Interviewer: The target is a YxeA family protein from Lactococcus lactis: MNYGTIPYYVQLTQDGKSEKITYNDGTSGTIYRYNLTGYDKSGKSQQVKLIESRILKHDAYLKAAYSKKENVISWEEVKKSEVPVAALEELNSRK

The starting antibody Fv, numbered sequentially along each chain, is: VH: EVQLQQSGPELVKPGASVKISCKTSGYTFTLYTIYWVKQSLGKSLEWIGGNNTLIGTVTYKQFFKGKATLTVDKSSSTAYMELRSLTSEDSAVYYCARFPVLSTPSSDFWGQGTSVTVSS VL: DIVMTQSQKFMSTSVGDRVSVTCKSSQNVKKYLAWYQQKPGQSPKALIYSASTRASGVPDHFTGSGSGTDFTLTISNVQSADLAEYFCQQYYKGLSTFGGGTKLEIK

The predicted pose of the binder on its target:
């Protein structure tokens, strides 16, 4: 966990929104924007945002290091068994 | 606050390898390329290569292929450069710096530099 | 690799003068050109990105111009604090290179 961040757990139930973009070096590519509801170890919710260059594995669980200023600083895939119980309950009850 | 904190000075013998770390904080690591730059005493800046953490590509200036290896550890937001088969010509200050992949460049952040001295 | 040439290694000027530092690329780099200032004992600091856009907090007496292969950093109303070395850098298509640098002396 990065210092000064709070972990929020998400499940990738939708693909990211694709966007064609020109990078700062003049090359082009596609990014995928994820806007997700994550839950901390107590089940408290937070909107988290990810930008990736590829579609992430569907239904995967992620542990996202969140800060208020930068949103998600980093993330890692975790097993379902590694998700705190309160967070997993909230993820399973999603609308 | 954005910080790029480099590992300390290295005094090494010819033929050895060194691995310099660049620990980052205060920003989204995967939205920036980490560049590495060499500066010998009294000399110009030499771009070594960059690790684009969003796309996952590493690019090297031709001269540094085979000399430098750039890696990252996303879980610790840390970039690394390993220099192999060191000679006196590798003695320099080495900087890491970030460059935005997506957002328009408006400011830069550099590490404080890591001095490498190769002596017999 | 794209070669960046700064033909003047040293330049001497006086406070209040106008000086131009030039940079030429071996290939068309469009607008993907930055200028850096480096004072003795310090890390480099960006002045200009995208050939002509000042970095945040950079005084407006620094002006970048040019595109393609020929680029100029102009320092108007030179100050004693502008004593430094100036480098151009192309960053086109993911491979970057620096110019050899121009040392500005204030007499």
């Amino acid at each position: 966990m990065n210092y000064g961040t709070i972990p929020y757990y998400v499940q990738l139930t939708q693909d990211g929104k694709s966007e064609k973009i020109t990078y700062n070096d003049g090359t082009s590519g596609t990014i995928y924007r994820y806007n997700l509801t994550g839950y901390d170890k107590s089940g408290k919710s937070q909107q988290v945002k990810l930008i990736e260059s590829r579609i992430l594995k569907h239904d995967a669980y992620l542990k996202a290091a969140y800060s208020k200023k930068e949103n998600v600083i980093s993330w890692e895939e975790v097993k379902k068994s590694e998700v705190p119980v309160a967070a997993l309950e909230e993820l399973n009850s999603r609308k | 606050e954005v910080q790029l904190q480099q590992s300390g000075p290295e005094l090494v013998k010819p033929g050895a390898s060194v691995k310099i770390s660049c620990k980052t904080s205060g920003y989204t690591f995967t939205l920036y390329t980490i560049y590495w730059v060499k500066q010998s005493l009294g000399k110009s800046l030499e771009w070594i290569g960059g690790n684009n953490t969003l796309i996952g590509t590493v690019t090297y200036k031709q001269f540094f292929k085979g000399k430098a290896t750039l890696t990252v550890d996303k879980s610790s937001s840390t970039a690394y450069m390993e220099l192999r088969s060191l000679t006196s010509e590798d003695s320099a200050v080495y900087y890491c710096a970030r460059f935005p992949v997506l957002s328009t460049p408006s400011s830069d952040f550099w590490g404080q530099g890591t001095s490498v001295t190769v002596s017999s | 690799d794209i070669v960046m040439t700064q033909s003047q290694k040293f330049m001497s000027t006086s406070v209040g003068d106008r000086v131009s530092v030039t940079c030429k690329s071996s290939q068309n780099v469009k607008k993907y050109l930055a200028w850096y200032q480096q004072k003795p004992g310090q890390s480099p600091k960006a002045l200009i990105y995208s050939a002509s856009t000042r970095a945040s907090g950079v005084p407006d007496h620094f002006t970048g111009s040019g595109s393609g292969t020929d680029f100029t950093l102009t320092i108007s109303n030179v100050q004693s604090a502008d004593l430094a070395e100036y480098f151009c850098q192309q960053y086109y298509k993911g491979l970057s290179t620096f110019g050899g640098g121009t040392k500005l002396e204030i007499k």

Designer: Every structure and binding outcome here is predicted rather than measured.

Interviewer: The first trial combines heavy-chain I55Q, V101G, L102Y and P105Q. How does binding respond?

Designer: I55, V101 and L102 start against target Y23, with L102 also touching target I21, I31 and I51, while V101 and P105 meet target N24. Predicted binding suffers badly. Q55 and Y102 gain hydrogen bonds, but the pose shifts, G101 loses target Y23 and Q105 disengages. The new bonds probably cannot replace the lost packing.

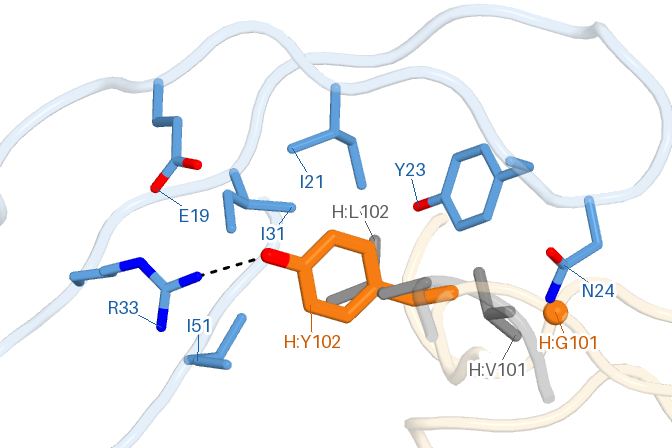
Heavy-chain L102Y and V101G, old side chains gray and new orange, with target I21, Y23, I31 and R33 in blue. Only one of the repeated predictions is pictured each time, with dashes for its possible hydrogen bonds; the text follows the consensus of the predictions, so the two can differ.

Interviewer: What do heavy-chain L31F and S103D do to affinity?

Designer: L31 touches target I51, and S103's backbone hydrogen-bonds to target N24. The pair lowers predicted affinity. F31 keeps its contact, but D103 only rests against N24, and losing that bond may contribute.

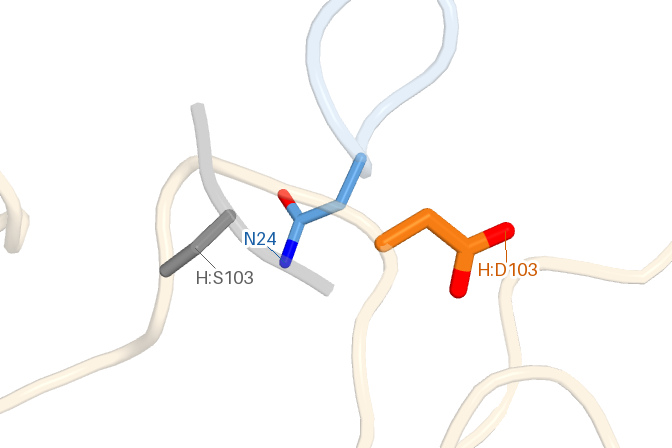
Heavy-chain S103D beside target N24, with the old binder laid onto the new pose.

Interviewer: What change is expected from heavy-chain V101A and L102M?

Designer: Both original residues lie against target Y23. A decrease in affinity is expected. M102 retains leucine's partners, while A101 keeps its backbone bond to target N24 but loses Y23, suggesting alanine is too small.

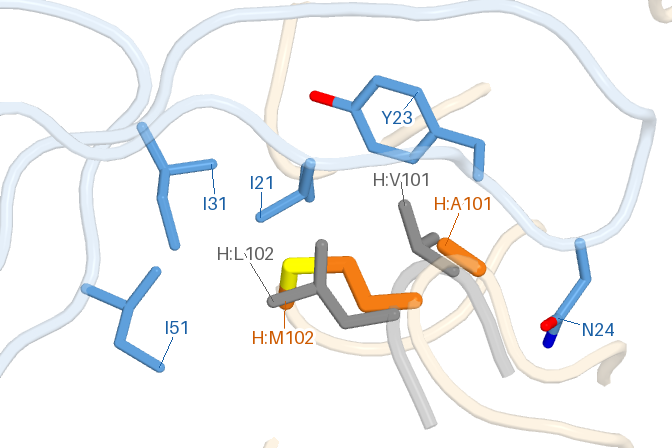
Heavy-chain L102M and V101A with target I21, Y23, N24, I31 and I51.

Interviewer: Do heavy-chain P105V and light-chain Y91M help or hurt?

Designer: P105 rests on target N24, and Y91 grazes target N24 and D25. They hurt predicted binding. V105 has no stable contact and M91 remains marginal. Proline's rigid ring may help shape its loop.

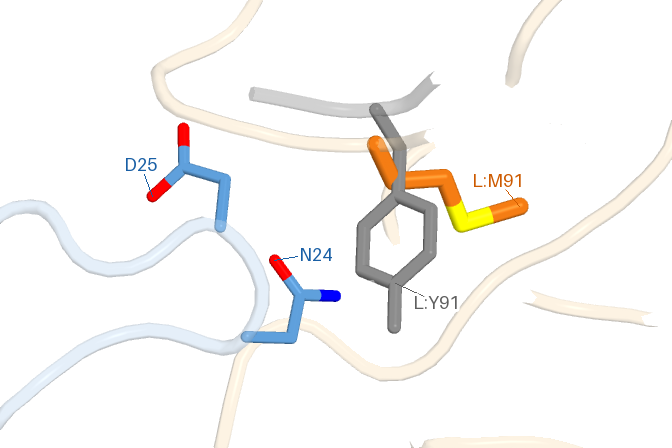
Light-chain Y91M near target N24 and D25.

Interviewer: In brief, what follows from heavy-chain G26Y and I55V?

Designer: G26 skims target E70, and I55 touches target Y23. Essentially no change is predicted, so the starting design remains the baseline. V55 keeps Y23, Y26 reaches target Y3, and heavy-chain F29 gains a backbone bond to target I73, without evident benefit.

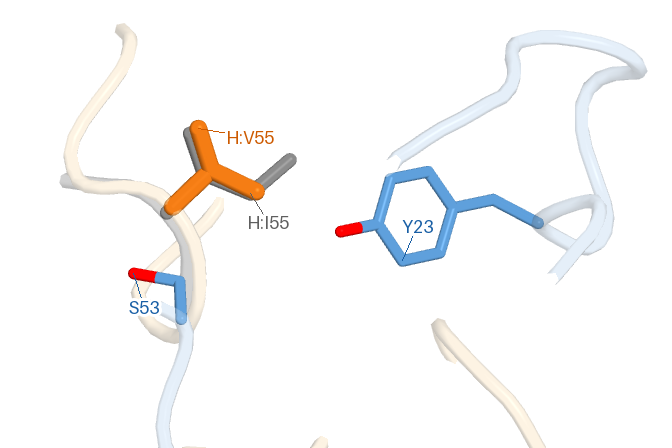
Heavy-chain I55V near target Y23 and S53.

Interviewer: Should heavy-chain L54R with P100S be avoided?

Designer: L54 lies against target I51 and E52, its backbone bonding to target S53, while P100's backbone bonds to target N24. Yes, predicted binding drops sharply. No reliable pose emerges, so contacts cannot explain why.

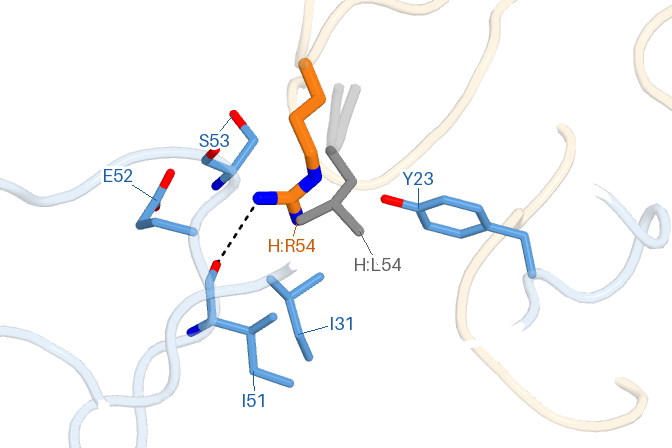
Heavy-chain L54R with target I51, E52 and S53.

Interviewer: How do heavy-chain L54D and light-chain Y32L affect binding?

Designer: L54 sits by target I51 and E52, and Y32 covers target N24, D25 and G26. The predicted effect is very unfavourable, with no dependable pose. Aspartate may be poorly suited to such hydrophobic and acidic neighbours, though its effect isn't isolated.

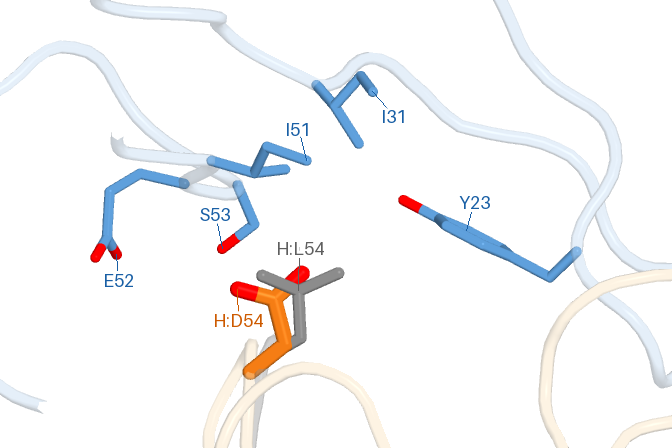
Heavy-chain L54D, laid onto the earlier design's pose, near target I51, E52 and S53.

Interviewer: What do heavy-chain S103Y and light-chain Y91M do to affinity?

Designer: S103's backbone bonds to target N24, which Y91 brushes. They lower computed affinity. Y103 keeps the bond, but heavy-chain P105 loses N24. Both trials containing Y91M decline, which casts suspicion on it without isolating it.

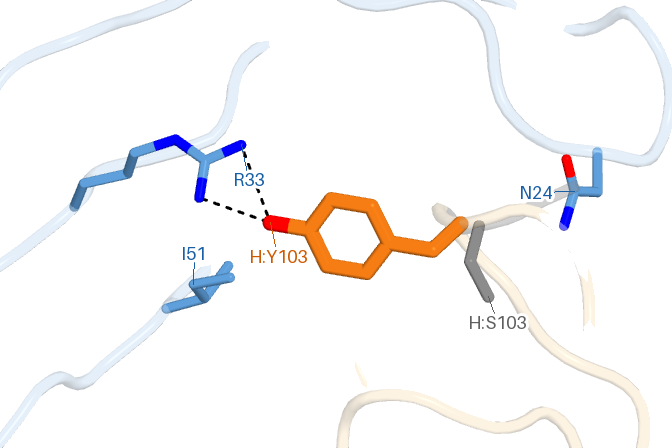
Heavy-chain S103Y with target N24, R33 and I51.

Interviewer: What is expected from heavy-chain L31Y and L102F?

Designer: Both leucines touch target I51, and L102 also meets target I21, Y23 and I31. Affinity is expected to increase, and this becomes the baseline. Y31 adds a hydrogen bond to I51's backbone, while F102 keeps all those partners except I31. Light-chain Y91 settles against target N24 and D25, though heavy-chain S103 and P105 loosen from N24. The added bond and aromatic packing plausibly outweigh those losses.

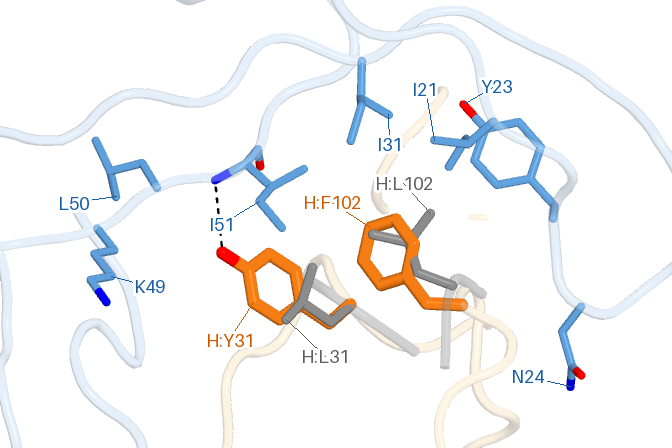
Heavy-chain L102F and L31Y with target I21, Y23 and I51.

Interviewer: Do heavy-chain Y31D and light-chain Y32W help or hurt?

Designer: Y31 holds target I51, and Y32 spans target N24 to G26. They hurt greatly in the prediction, leaving the pose uncertain. Aspartate lacks tyrosine's reach and tryptophan is bulkier, so either could be responsible.

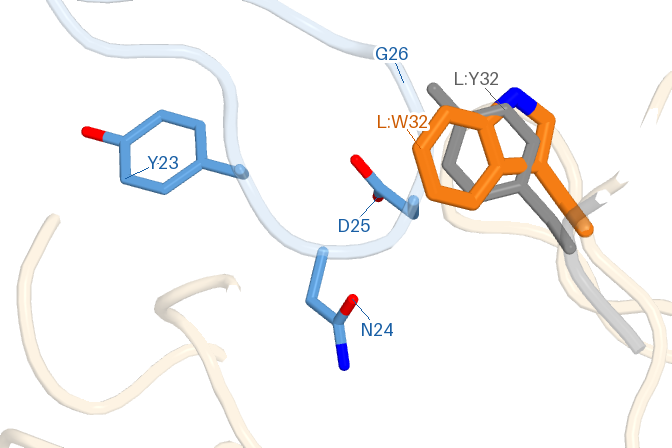
Light-chain Y32W beside target N24, D25 and G26.

Interviewer: Sum up heavy-chain G26E and Y31K with light-chain Y91V and G94A.

Designer: G26 grazes target E70 and I73, Y31 bonds to target I51, Y91 touches target N24 and D25, and G94's backbone bonds to D25. A steep decline is predicted. Without a trustworthy pose, the cause stays unresolved.

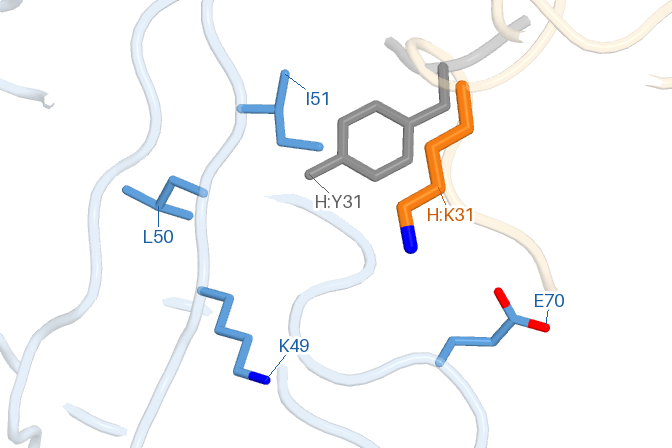
Heavy-chain Y31K near target K49, L50 and I51.

Interviewer: Should heavy-chain Y31F with F102I be avoided?

Designer: Y31 bonds to target I51, and F102 lies against target I21, Y23 and I51. Yes, modelled binding drops heavily. Their packing partners remain, but F31 lacks the hydroxyl for that bond. This loss, the missing ring at 102, or both probably matter.

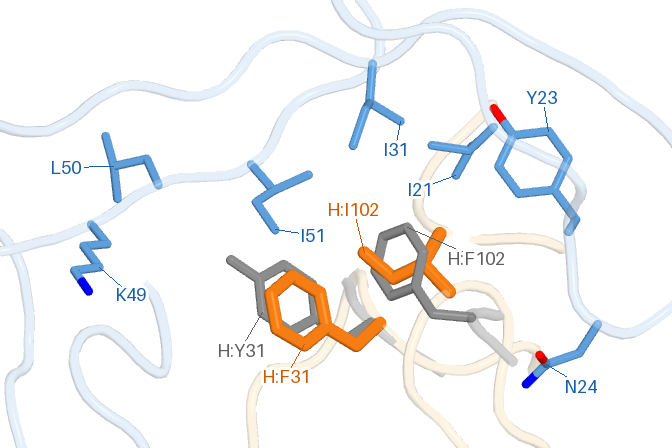
Heavy-chain F102I and Y31F with target I21, Y23 and I51.

Interviewer: What is the effect of heavy-chain L54R with light-chain Y91L?

Designer: L54 now contacts target E52 and S53, and Y91 meets target N24 and D25. Predicted binding suffers severely, with no settled pose. Every charged replacement at 54 has fared this way, suggesting charge fits poorly, although each came with another mutation.

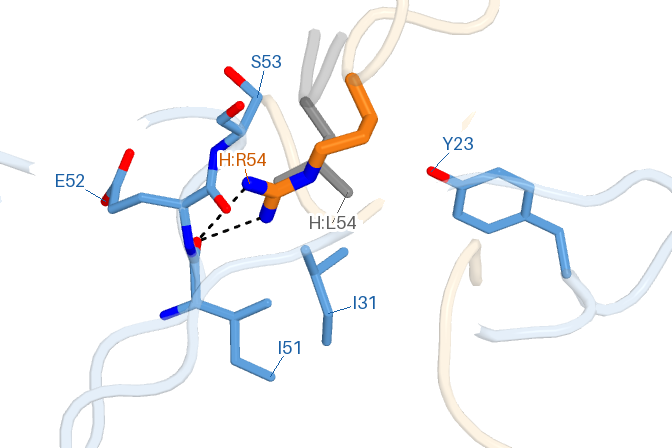
Heavy-chain L54R among target Y23, I31, I51, E52 and S53.

Interviewer: What do heavy-chain I55S and light-chain Y91N do to affinity?

Designer: I55 leans on target Y23, and Y91 on target N24 and D25. They lower predicted affinity. S55 still touches Y23, and N91 bonds to N24's backbone, but light-chain Y32 loses target N24 through G26. Losing that aromatic cover may outweigh the polar gains.

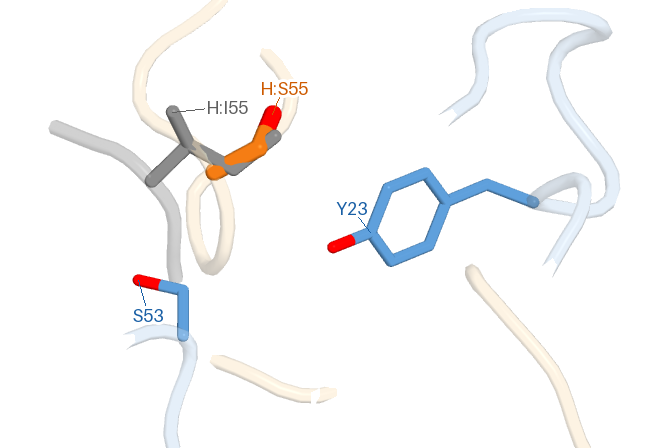
Heavy-chain I55S near target Y23 and S53.

Interviewer: What is expected from heavy-chain L54F and S103K with light-chain L33F and Y92F?

Designer: L54 contacts target E52 and S53, S103 skims target T22 to N24, Y92 brushes target D25, and L33 has no lasting contact. Expected affinity increases, and all four join the baseline. F54 extends across target Y23, I31 and I51, and K103 lies along T22 to N24. The light-chain pair gains no contacts, so fuller heavy-chain packing is the likelier explanation.

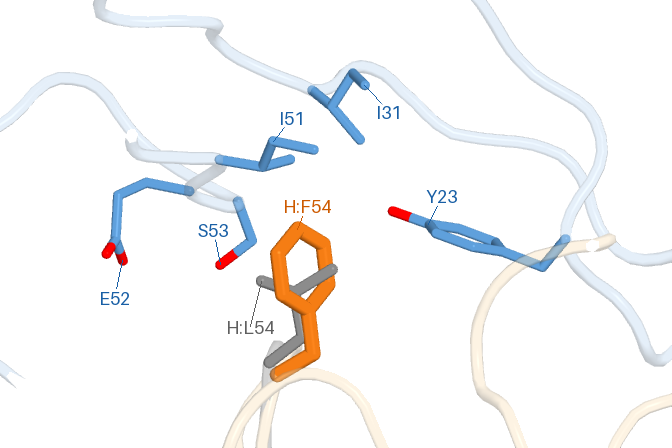
Heavy-chain L54F among target Y23, I31, I51, E52 and S53.

Interviewer: Does heavy-chain P100T with light-chain Y32S, Y91G and K93A help or hurt?

Designer: P100, Y32 and Y91 all meet target N24, while K93 bonds to target D25 and touches target T27. The set hurts predicted binding badly. T100 loses proline's backbone bond, S32 and G91 hardly reach the target, and A93 keeps its bond but loses T27. Smaller side chains probably leave this stretch uncovered.

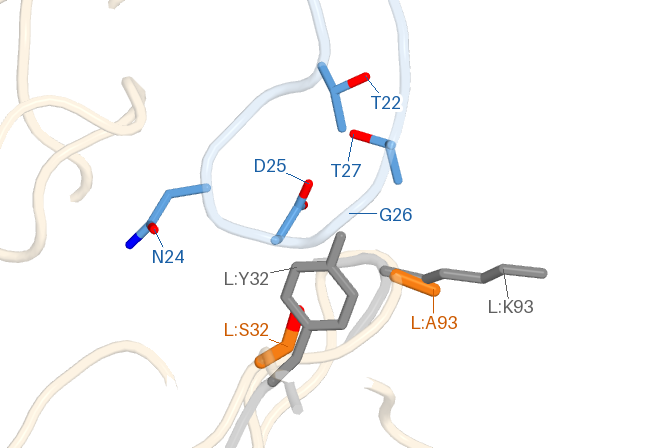
Light-chain Y32S and K93A with target N24, D25, G26 and T27.

Interviewer: Briefly, what follows from heavy-chain T28N and K103R?

Designer: T28 bonds to target V72's backbone and touches target I73, while K103 lines target T22 to N24. Improvement is predicted, and both enter the baseline. N28 keeps threonine's contacts. R103 trades lysine's packing for a backbone bond to N24, and heavy-chain F99 and P105 close against N24. A better-seated loop may explain the gain, though neither mutation is isolated.

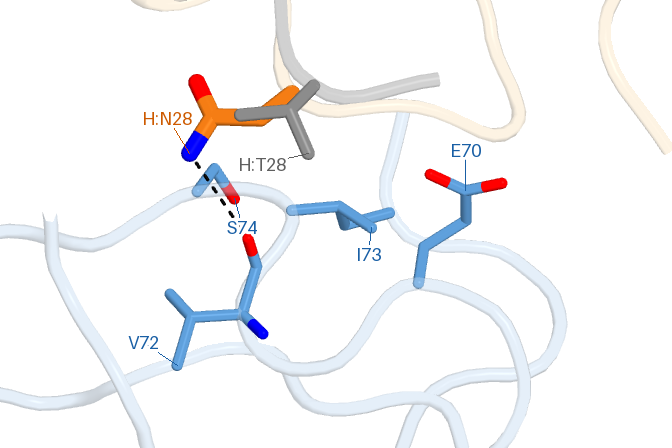
Heavy-chain T28N near target V72 and I73.

Interviewer: Which design is best overall?

Designer: That one, carrying heavy-chain T28N, L31Y, L54F, L102F and S103R with light-chain L33F and Y92F. It has a confidently modelled interface and is predicted to bind far better than the start: VH: EVQLQQSGPELVKPGASVKISCKTSGYNFTYYTIYWVKQSLGKSLEWIGGNNTFIGTVTYKQFFKGKATLTVDKSSSTAYMELRSLTSEDSAVYYCARFPVFRTPSSDFWGQGTSVTVSS VL: DIVMTQSQKFMSTSVGDRVSVTCKSSQNVKKYFAWYQQKPGQSPKALIYSASTRASGVPDHFTGSGSGTDFTLTISNVQSADLAEYFCQQYFKGLSTFGGGTKLEIK

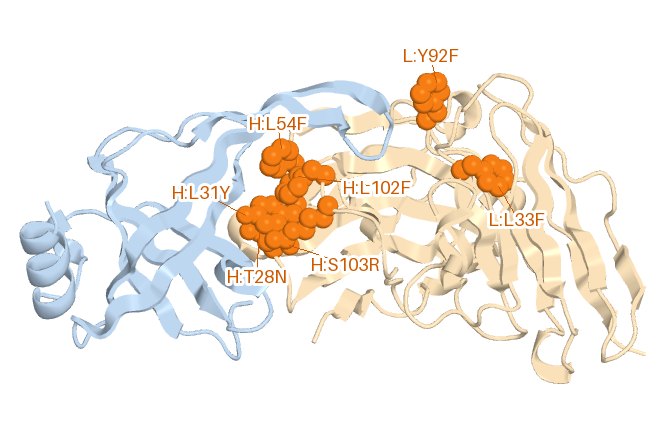
The final complex, target pale blue and binder pale orange, with side chains that differ from the start as orange spheres.

Interviewer: What does this target want from a binder?

Designer: The predictions favor aromatic rings on the hydrophobic patch of target I21, Y23, I31 and I51: heavy-chain F54, F102 and Y31, whose hydroxyl can also reach the target backbone. Nonpolar heavy-chain V101 and I55 support them, with valine apparently tolerated at 55.

Around target N24 and D25, they favor backbone hydrogen bonds from heavy-chain P100, V101 and R103 and light-chain K93 and G94, enclosed by the rings of heavy-chain F99 and P105 and light-chain Y32 and Y91. A small polar side chain at heavy-chain 28 suits target V72's backbone.

They disfavor charge at heavy-chain 31 or 54, shrinking heavy-chain V101, and replacing those prolines or light-chain Y32 and Y91. Because the mutations come in groups, each single-position preference remains an inference.